# Exploring a minibinder interface with phosphohistidine phosphatase

The target is a phosphohistidine phosphatase from a Gammaproteobacteria bacterium.

Target sequence: MVNAVSPDAETIDVVLMRHGEARALAGKDAARPLTQWGSAAVQAAAHKLAKKSPSAQGVRSSPYLRARQTAEIVSEVLNLPLLPESAELVPSGDSDQLVAWLLAEAQPVIWVFHMPLIGRLIHDLTGCDVFPKTASVFGLKLFPGAPSRHQHQLEWQL

Starting binder sequence: QPLSPETQARYRRWMAKYPNAGQLDDALDALERVDRRRRGERNEETSEEEDERIVAEVDRLAA

Every structure here is modeled, and every verdict on binding is a prediction drawn from those models rather than a measurement.

## 1. D25E/R38E

Adding D25E/R38E to the binder should make binding much weaker. D25, on the binder's second helix, forms salt bridges with target R18 and R66 and hydrogen bonds with target H19, H114 and the M115 backbone. Glutamate keeps these, but loses a backbone hydrogen bond to target R18 and contact with target P91.

Binder position 38 has no lasting contact either way. The longer side chain at 25 may fit this pocket poorly, though the paired substitutions cannot establish that.

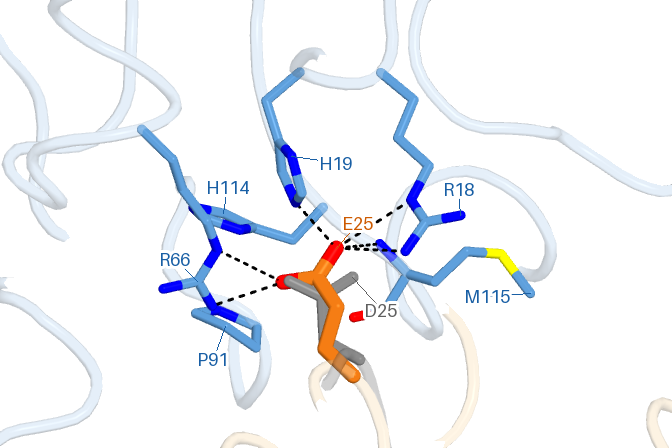
Binder substitution D25E, with the old side chain in gray, the new one in orange, and target residues including R18, H19, R66 and H114 in blue. In every panel, a dashed line is a polar contact in that particular model; only those that persist from model to model count as bonds in the text.

## 2. D29E

Relative to the starting sequence, the D29E variant is predicted to improve binding. The aspartate, on the second helix, sits close to the like charge of target E21. Glutamate keeps the hydrogen bond to the target A22 backbone, rests against target H19 and T134, and forms salt bridges with target R32 and R66. Its extra methylene probably lets the charge escape an unfavorable neighbor. This variant becomes the parent sequence.

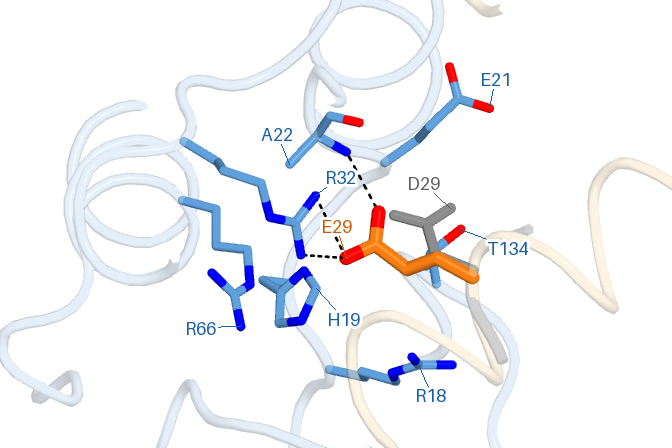
Binder substitution D29E among target H19, E21, A22, R32 and R66.

## 3. D25S

With D25S, the binder's predicted affinity falls sharply. Serine still touches target P91 and bonds to the target M115 backbone, but gives up aspartate's links to target R18, R66, H19 and H114. A pocket of arginines and histidines is a natural home for an anion, and a neutral hydroxyl appears to be a poor replacement.

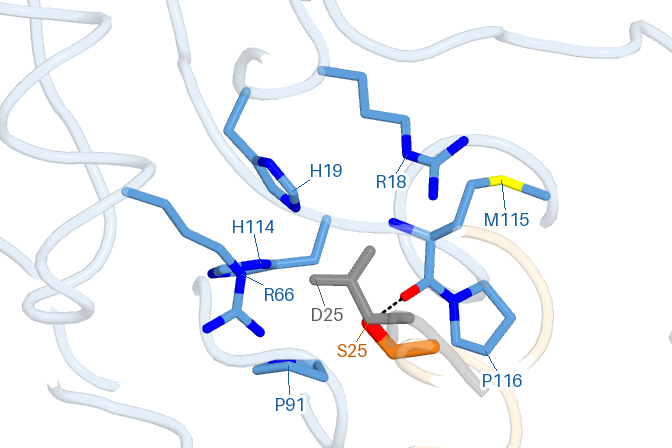
Binder substitution D25S with target R18, H19, R66, P91, H114 and M115.

## 4. E44P/T46V

Checked in silico, E44P/T46V looks like an upgrade. Both substitutions lie in the loop after the binder's second helix. E44 has no stable contact, whereas P44 grazes target W37. V46, like the threonine before it, only brushes the target around E21 and T35.

Nearby, binder N43 gains contacts with target T35 and W37, although binder E29 loses its bridge to target R66. Proline may steady the loop, but neither substitution can be credited alone. Both enter the parent sequence.

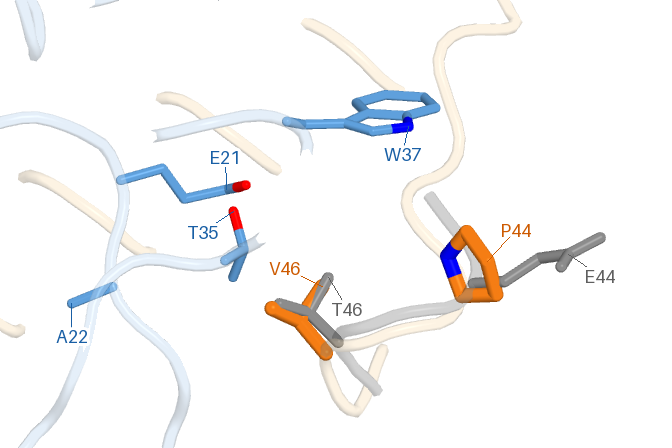
Binder substitutions E44P/T46V beside target E21, A22, T35 and W37.

## 5. R36Y

R36Y, applied to this parent sequence, is expected to yield a looser binder. R36, late in the binder's second helix, forms a salt bridge with target E21. Tyrosine loses it and only skims target K133. The likely cost is the missing positive charge opposite that glutamate.

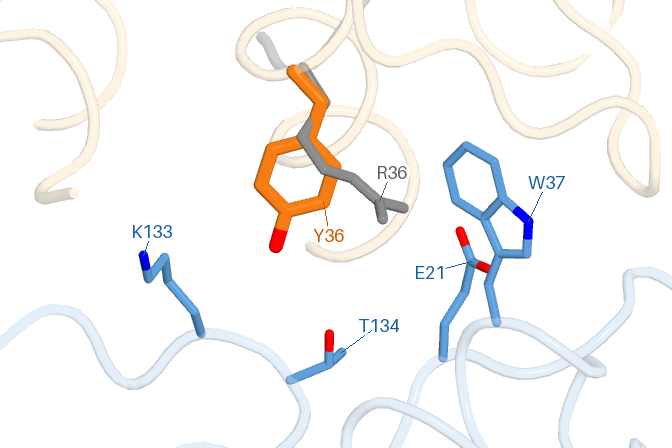
Binder substitution R36Y near target E21, W37, K133 and T134.

## 6. E32S

Introducing E32S should weaken binding. From the second helix, binder E32 lies against target K133 and T134 and hydrogen bonds to both the backbone and side chain of T134. Serine holds no lasting contact, presumably because it is too short to span the gap.

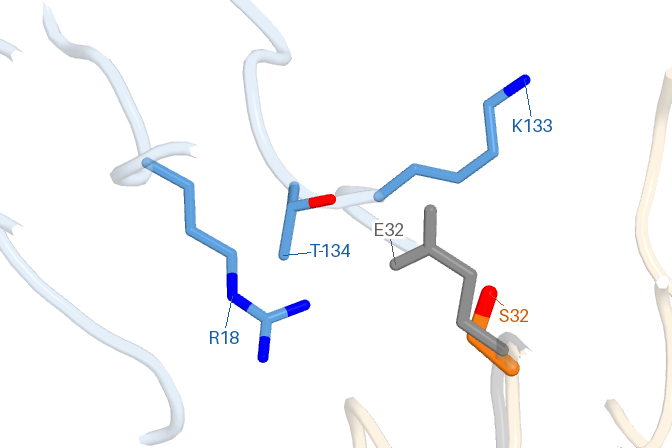
Binder substitution E32S with target R18, K133 and T134.

## 7. Y11S/M15Q/G22S/D26L

The predicted effect of Y11S/M15Q/G22S/D26L is to improve binding over the parent sequence. On the binder's first helix, S11 stays against target F131 and Q15 against target P116, while both positions let go of target M115. On the second helix, S22 adds a hydrogen bond to target Y64 that glycine did not make. Binder L26 trades a salt bridge with target R32 for packing against target A24 and R32, and binder E29 regains its bridge to target R66.

The new hydrogen bond and packing may outweigh the losses, but the individual contributions are unknown. All four substitutions are carried forward.

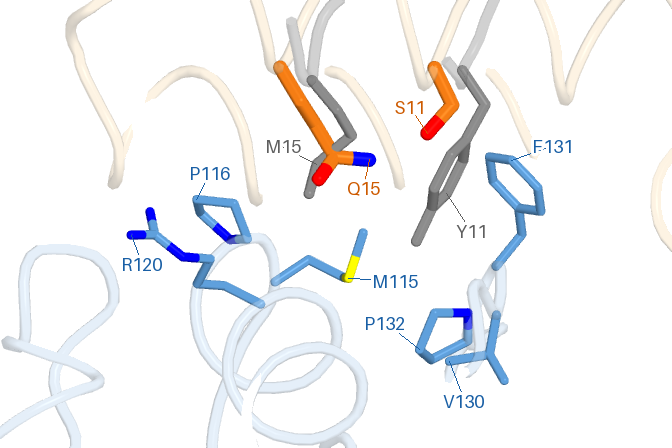
Binder substitutions Y11S/M15Q near target M115, P116, F131 and P132.

## 8. L3I/L24F/L28R/E45L

With L3I/L24F/L28R/E45L, modeled affinity drops steeply, and the binder shifts on the target. Near the binder's N terminus, position 3 moves from target K133 to D129 and V130. On the second helix, F24 spreads from target P116 onto M115 and F131.

Binder R28 gains hydrogen bonds to the target backbone, but replaces leucine's contact with target M115 by a positive charge near target R18. In the loop, L45 loses the salt bridge to target R23 and the bond to the target Q36 backbone. Either charge change could plausibly hurt.

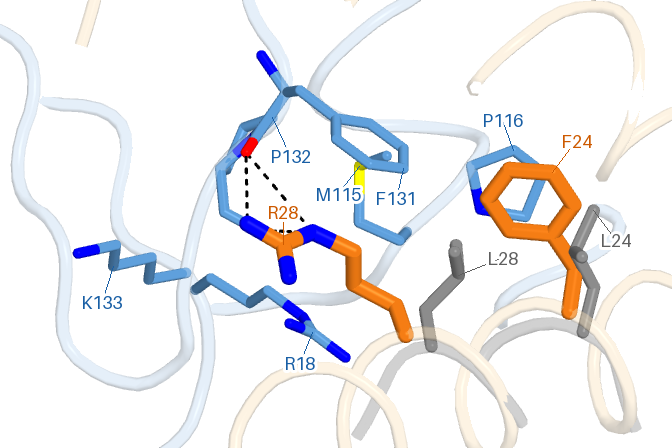
Binder substitutions L24F/L28R among target R18, M115, P116, F131 and K133.

## 9. S11Y/W14Y/L26D/E45D

By computation, S11Y/W14Y/L26D/E45D looks like a major downgrade. Binder Y11 recovers contact with target M115, and first-helix position 14 remains off the interface. Binder D26 bridges to target R32 and R66, but sits near the like charge of target D29 and lacks leucine's packing. The shorter D45 in the binder loop loses the bridge to target R23. Repulsion and lost reach may together outweigh the new salt bridges.

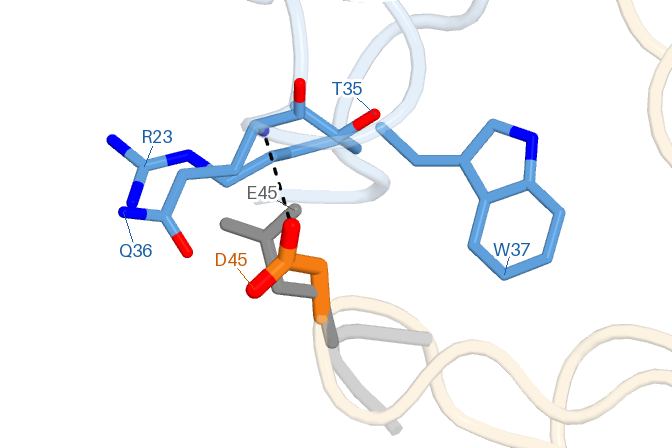
Binder substitution E45D with target R23, T35, Q36 and W37.

## 10. R42M

R42M yields a binder predicted to be about equivalent to the parent sequence. Arginine and methionine alike make only glancing contact with target W37, so this loop position seems to contribute little. The parent sequence keeps R42.

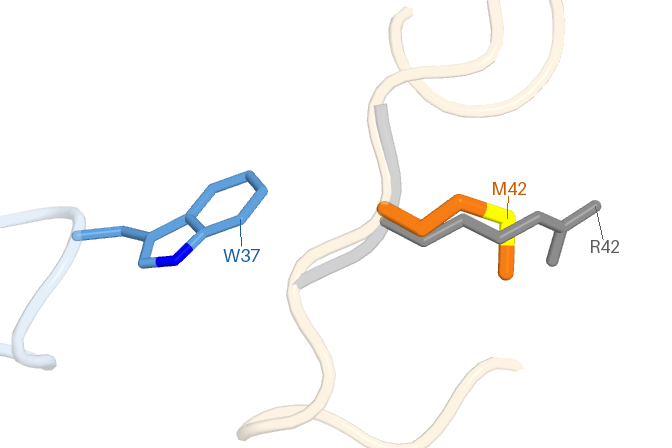
Binder substitution R42M beside target W37.

## 11. E29I

Adding E29I should make binding weaker. Isoleucine fits against target H19 and T134, but cannot reproduce glutamate's hydrogen bond to the target A22 backbone or its bridges to target R32 and R66. Nonpolar contact alone seems insufficient in such polar surroundings.

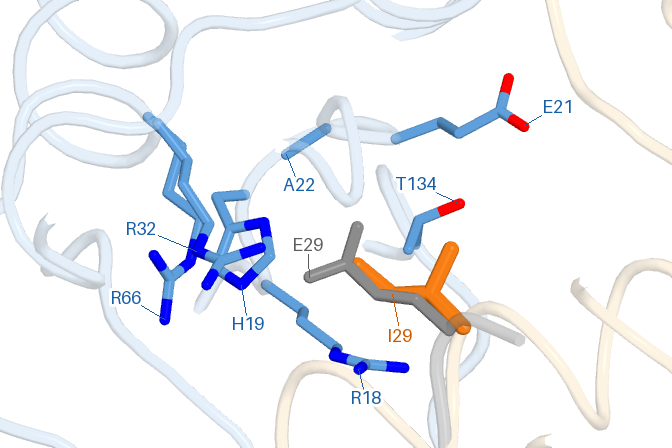
Binder substitution E29I among target H19, A22, R32, R66 and T134.

## 12. S11V/R12Y/R33F/N43H

Relative to the parent sequence, S11V/R12Y/R33F/N43H is predicted to reduce binding greatly. On the first helix, V11 keeps contact with target F131 while Y12 loses it. On the second, F33 gives up arginine's salt bridge to target E21. Loop residue H43 still hydrogen bonds to target E21 and packs more broadly than asparagine.

Binder D25 also loses its bond to the target M115 backbone. These scattered losses may add up, with no single substitution identifiable as the cause.

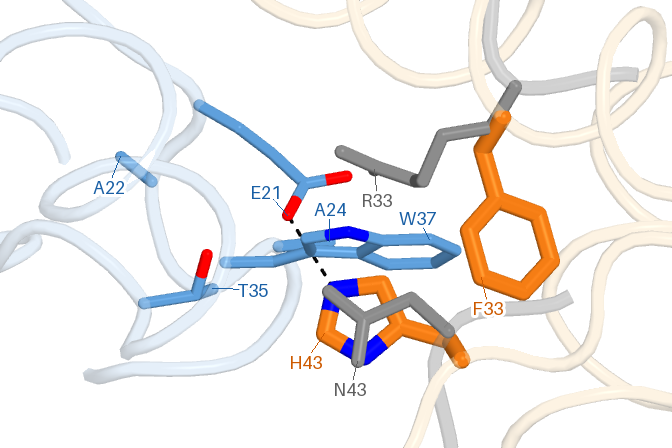
Binder substitutions R33F/N43H near target E21, T35 and W37.

## 13. E29S

With E29S, computed affinity stays about where it was. Serine drops glutamate's contacts, including the bridges to target R32 and R66, and hydrogen bonds to target R18 instead. Those bridges therefore seem replaceable. Taken with aspartate and isoleucine, this suggests that position 29 prefers a polar group that finds a partner without pressing negative charge against target E21. The parent sequence retains E29.

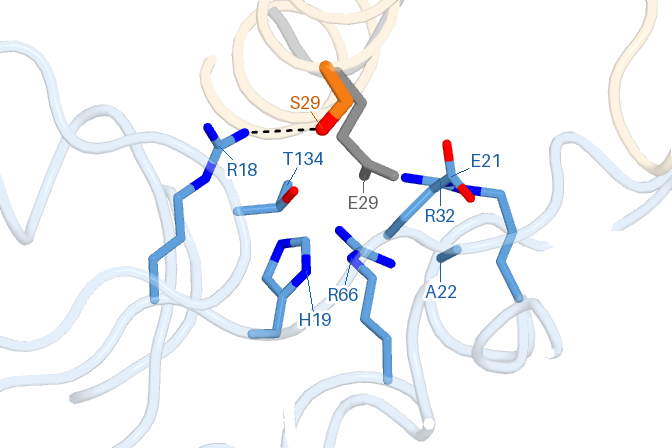
Binder substitution E29S with target R18, H19, E21, R32 and R66.

## 14. Q1M/L3I/S11T/V46F

Checked in silico, Q1M/L3I/S11T/V46F looks like a step down. Binder M1 keeps the backbone hydrogen bond to target K133, I3 moves from that lysine to target F131, and binder T11 stays on F131. In the loop, F46 lies across target E21, R23, A24 and T35, where valine hardly made contact.

Meanwhile, binder D25 and E45 lose their bonds to the backbones of target M115 and Q36, respectively. The added packing may come at the expense of existing polar contacts.

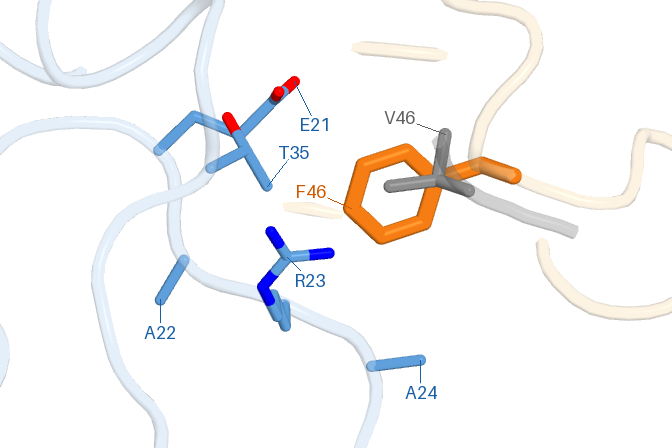
Binder substitution V46F with target E21, R23, A24 and T35.

## 15. R33Y/R36K

Applied to the parent sequence, R33Y/R36K is expected to yield a much looser binder. Both binder arginines form salt bridges with target E21, and their replacements scarcely reach it. Lysine preserves the charge at 36 but not the bridge, which suggests that arginine's length and broad guanidinium group matter. Its cost cannot be separated from that of R33Y.

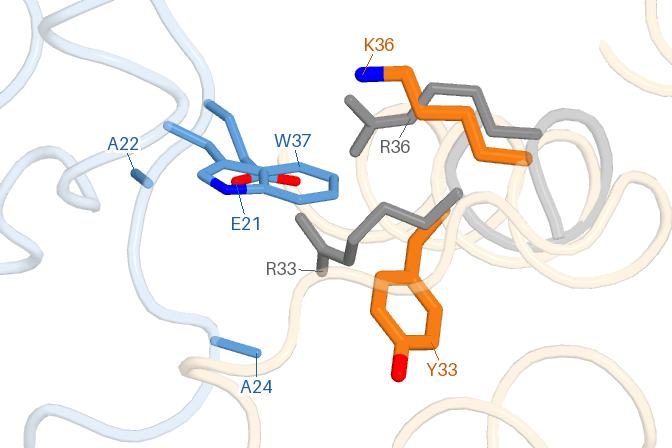
Binder substitutions R33Y/R36K near target E21, A22, A24 and W37.

## 16. L26I/L28Y/R36T/N43D

Introducing L26I/L28Y/R36T/N43D should make binding far weaker. Binder position 26 leaves target A24 and R32 for target D29, while binder Y28 keeps contact with target M115 and adds F131. Binder T36 loses the bridge to target E21, and binder D43 replaces a hydrogen bond to that glutamate with a nearby negative charge, though it bonds to target T35. Poorer charge matching around target E21 is a plausible contributor.

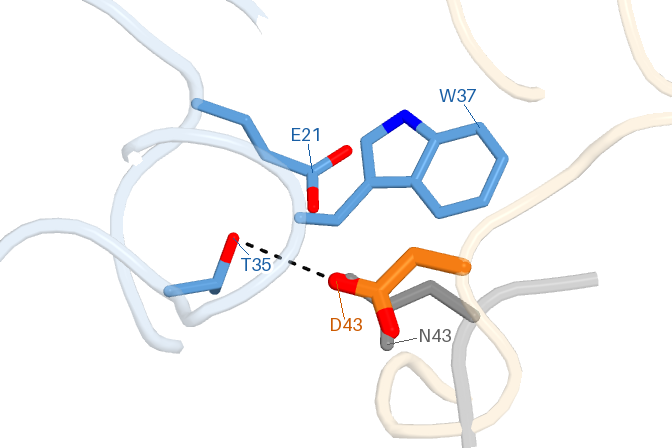
Binder substitution N43D beside target E21, T35 and W37.

## The final design and what the target wants

The best design is variant 7, which carries Y11S/M15Q/G22S/D26L/D29E/E44P/T46V relative to the start. It is predicted to bind far better than the starting sequence, and its interface is modeled with confidence.

Final binder sequence: QPLSPETQARSRRWQAKYPNASQLDLALEALERVDRRRRGERNPEVSEEEDERIVAEVDRLAA

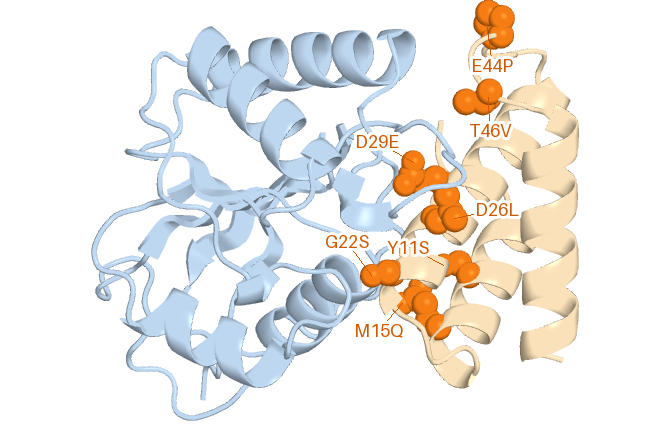
The final complex, with the target in pale blue, the binder in pale orange, and side chains that differ from the start as orange spheres.

The predictions favor a second helix that matches the target's charges. Its clearest requirement is aspartate at binder position 25, in the pocket formed by target R18, H19, R66 and H114. Glutamate at 32 reaches target T134 and, in the final model, R18. Position 29 accepts glutamate or serine. Arginines at 33 and 36 pair with target E21, with the more direct evidence for 36.

Support for other positions comes only from combined substitutions. The favored design has serine at 22 facing target Y64, leucine at 26 against target A24 and R32, and leucines at 24 and 28 on target P116 and M115. In the binder loop, N43 bonds to target E21, P44 rests on target W37, and E45 pairs with target R23.

The predictions argue against removing the charge at 25, shortening 32, placing isoleucine or aspartate at 29, or giving up the arginine bridges to target E21. More tentatively, they discourage lengthening 25, bringing like charges near target R18, E21 or D29, and adding bulk at the cost of established polar contacts.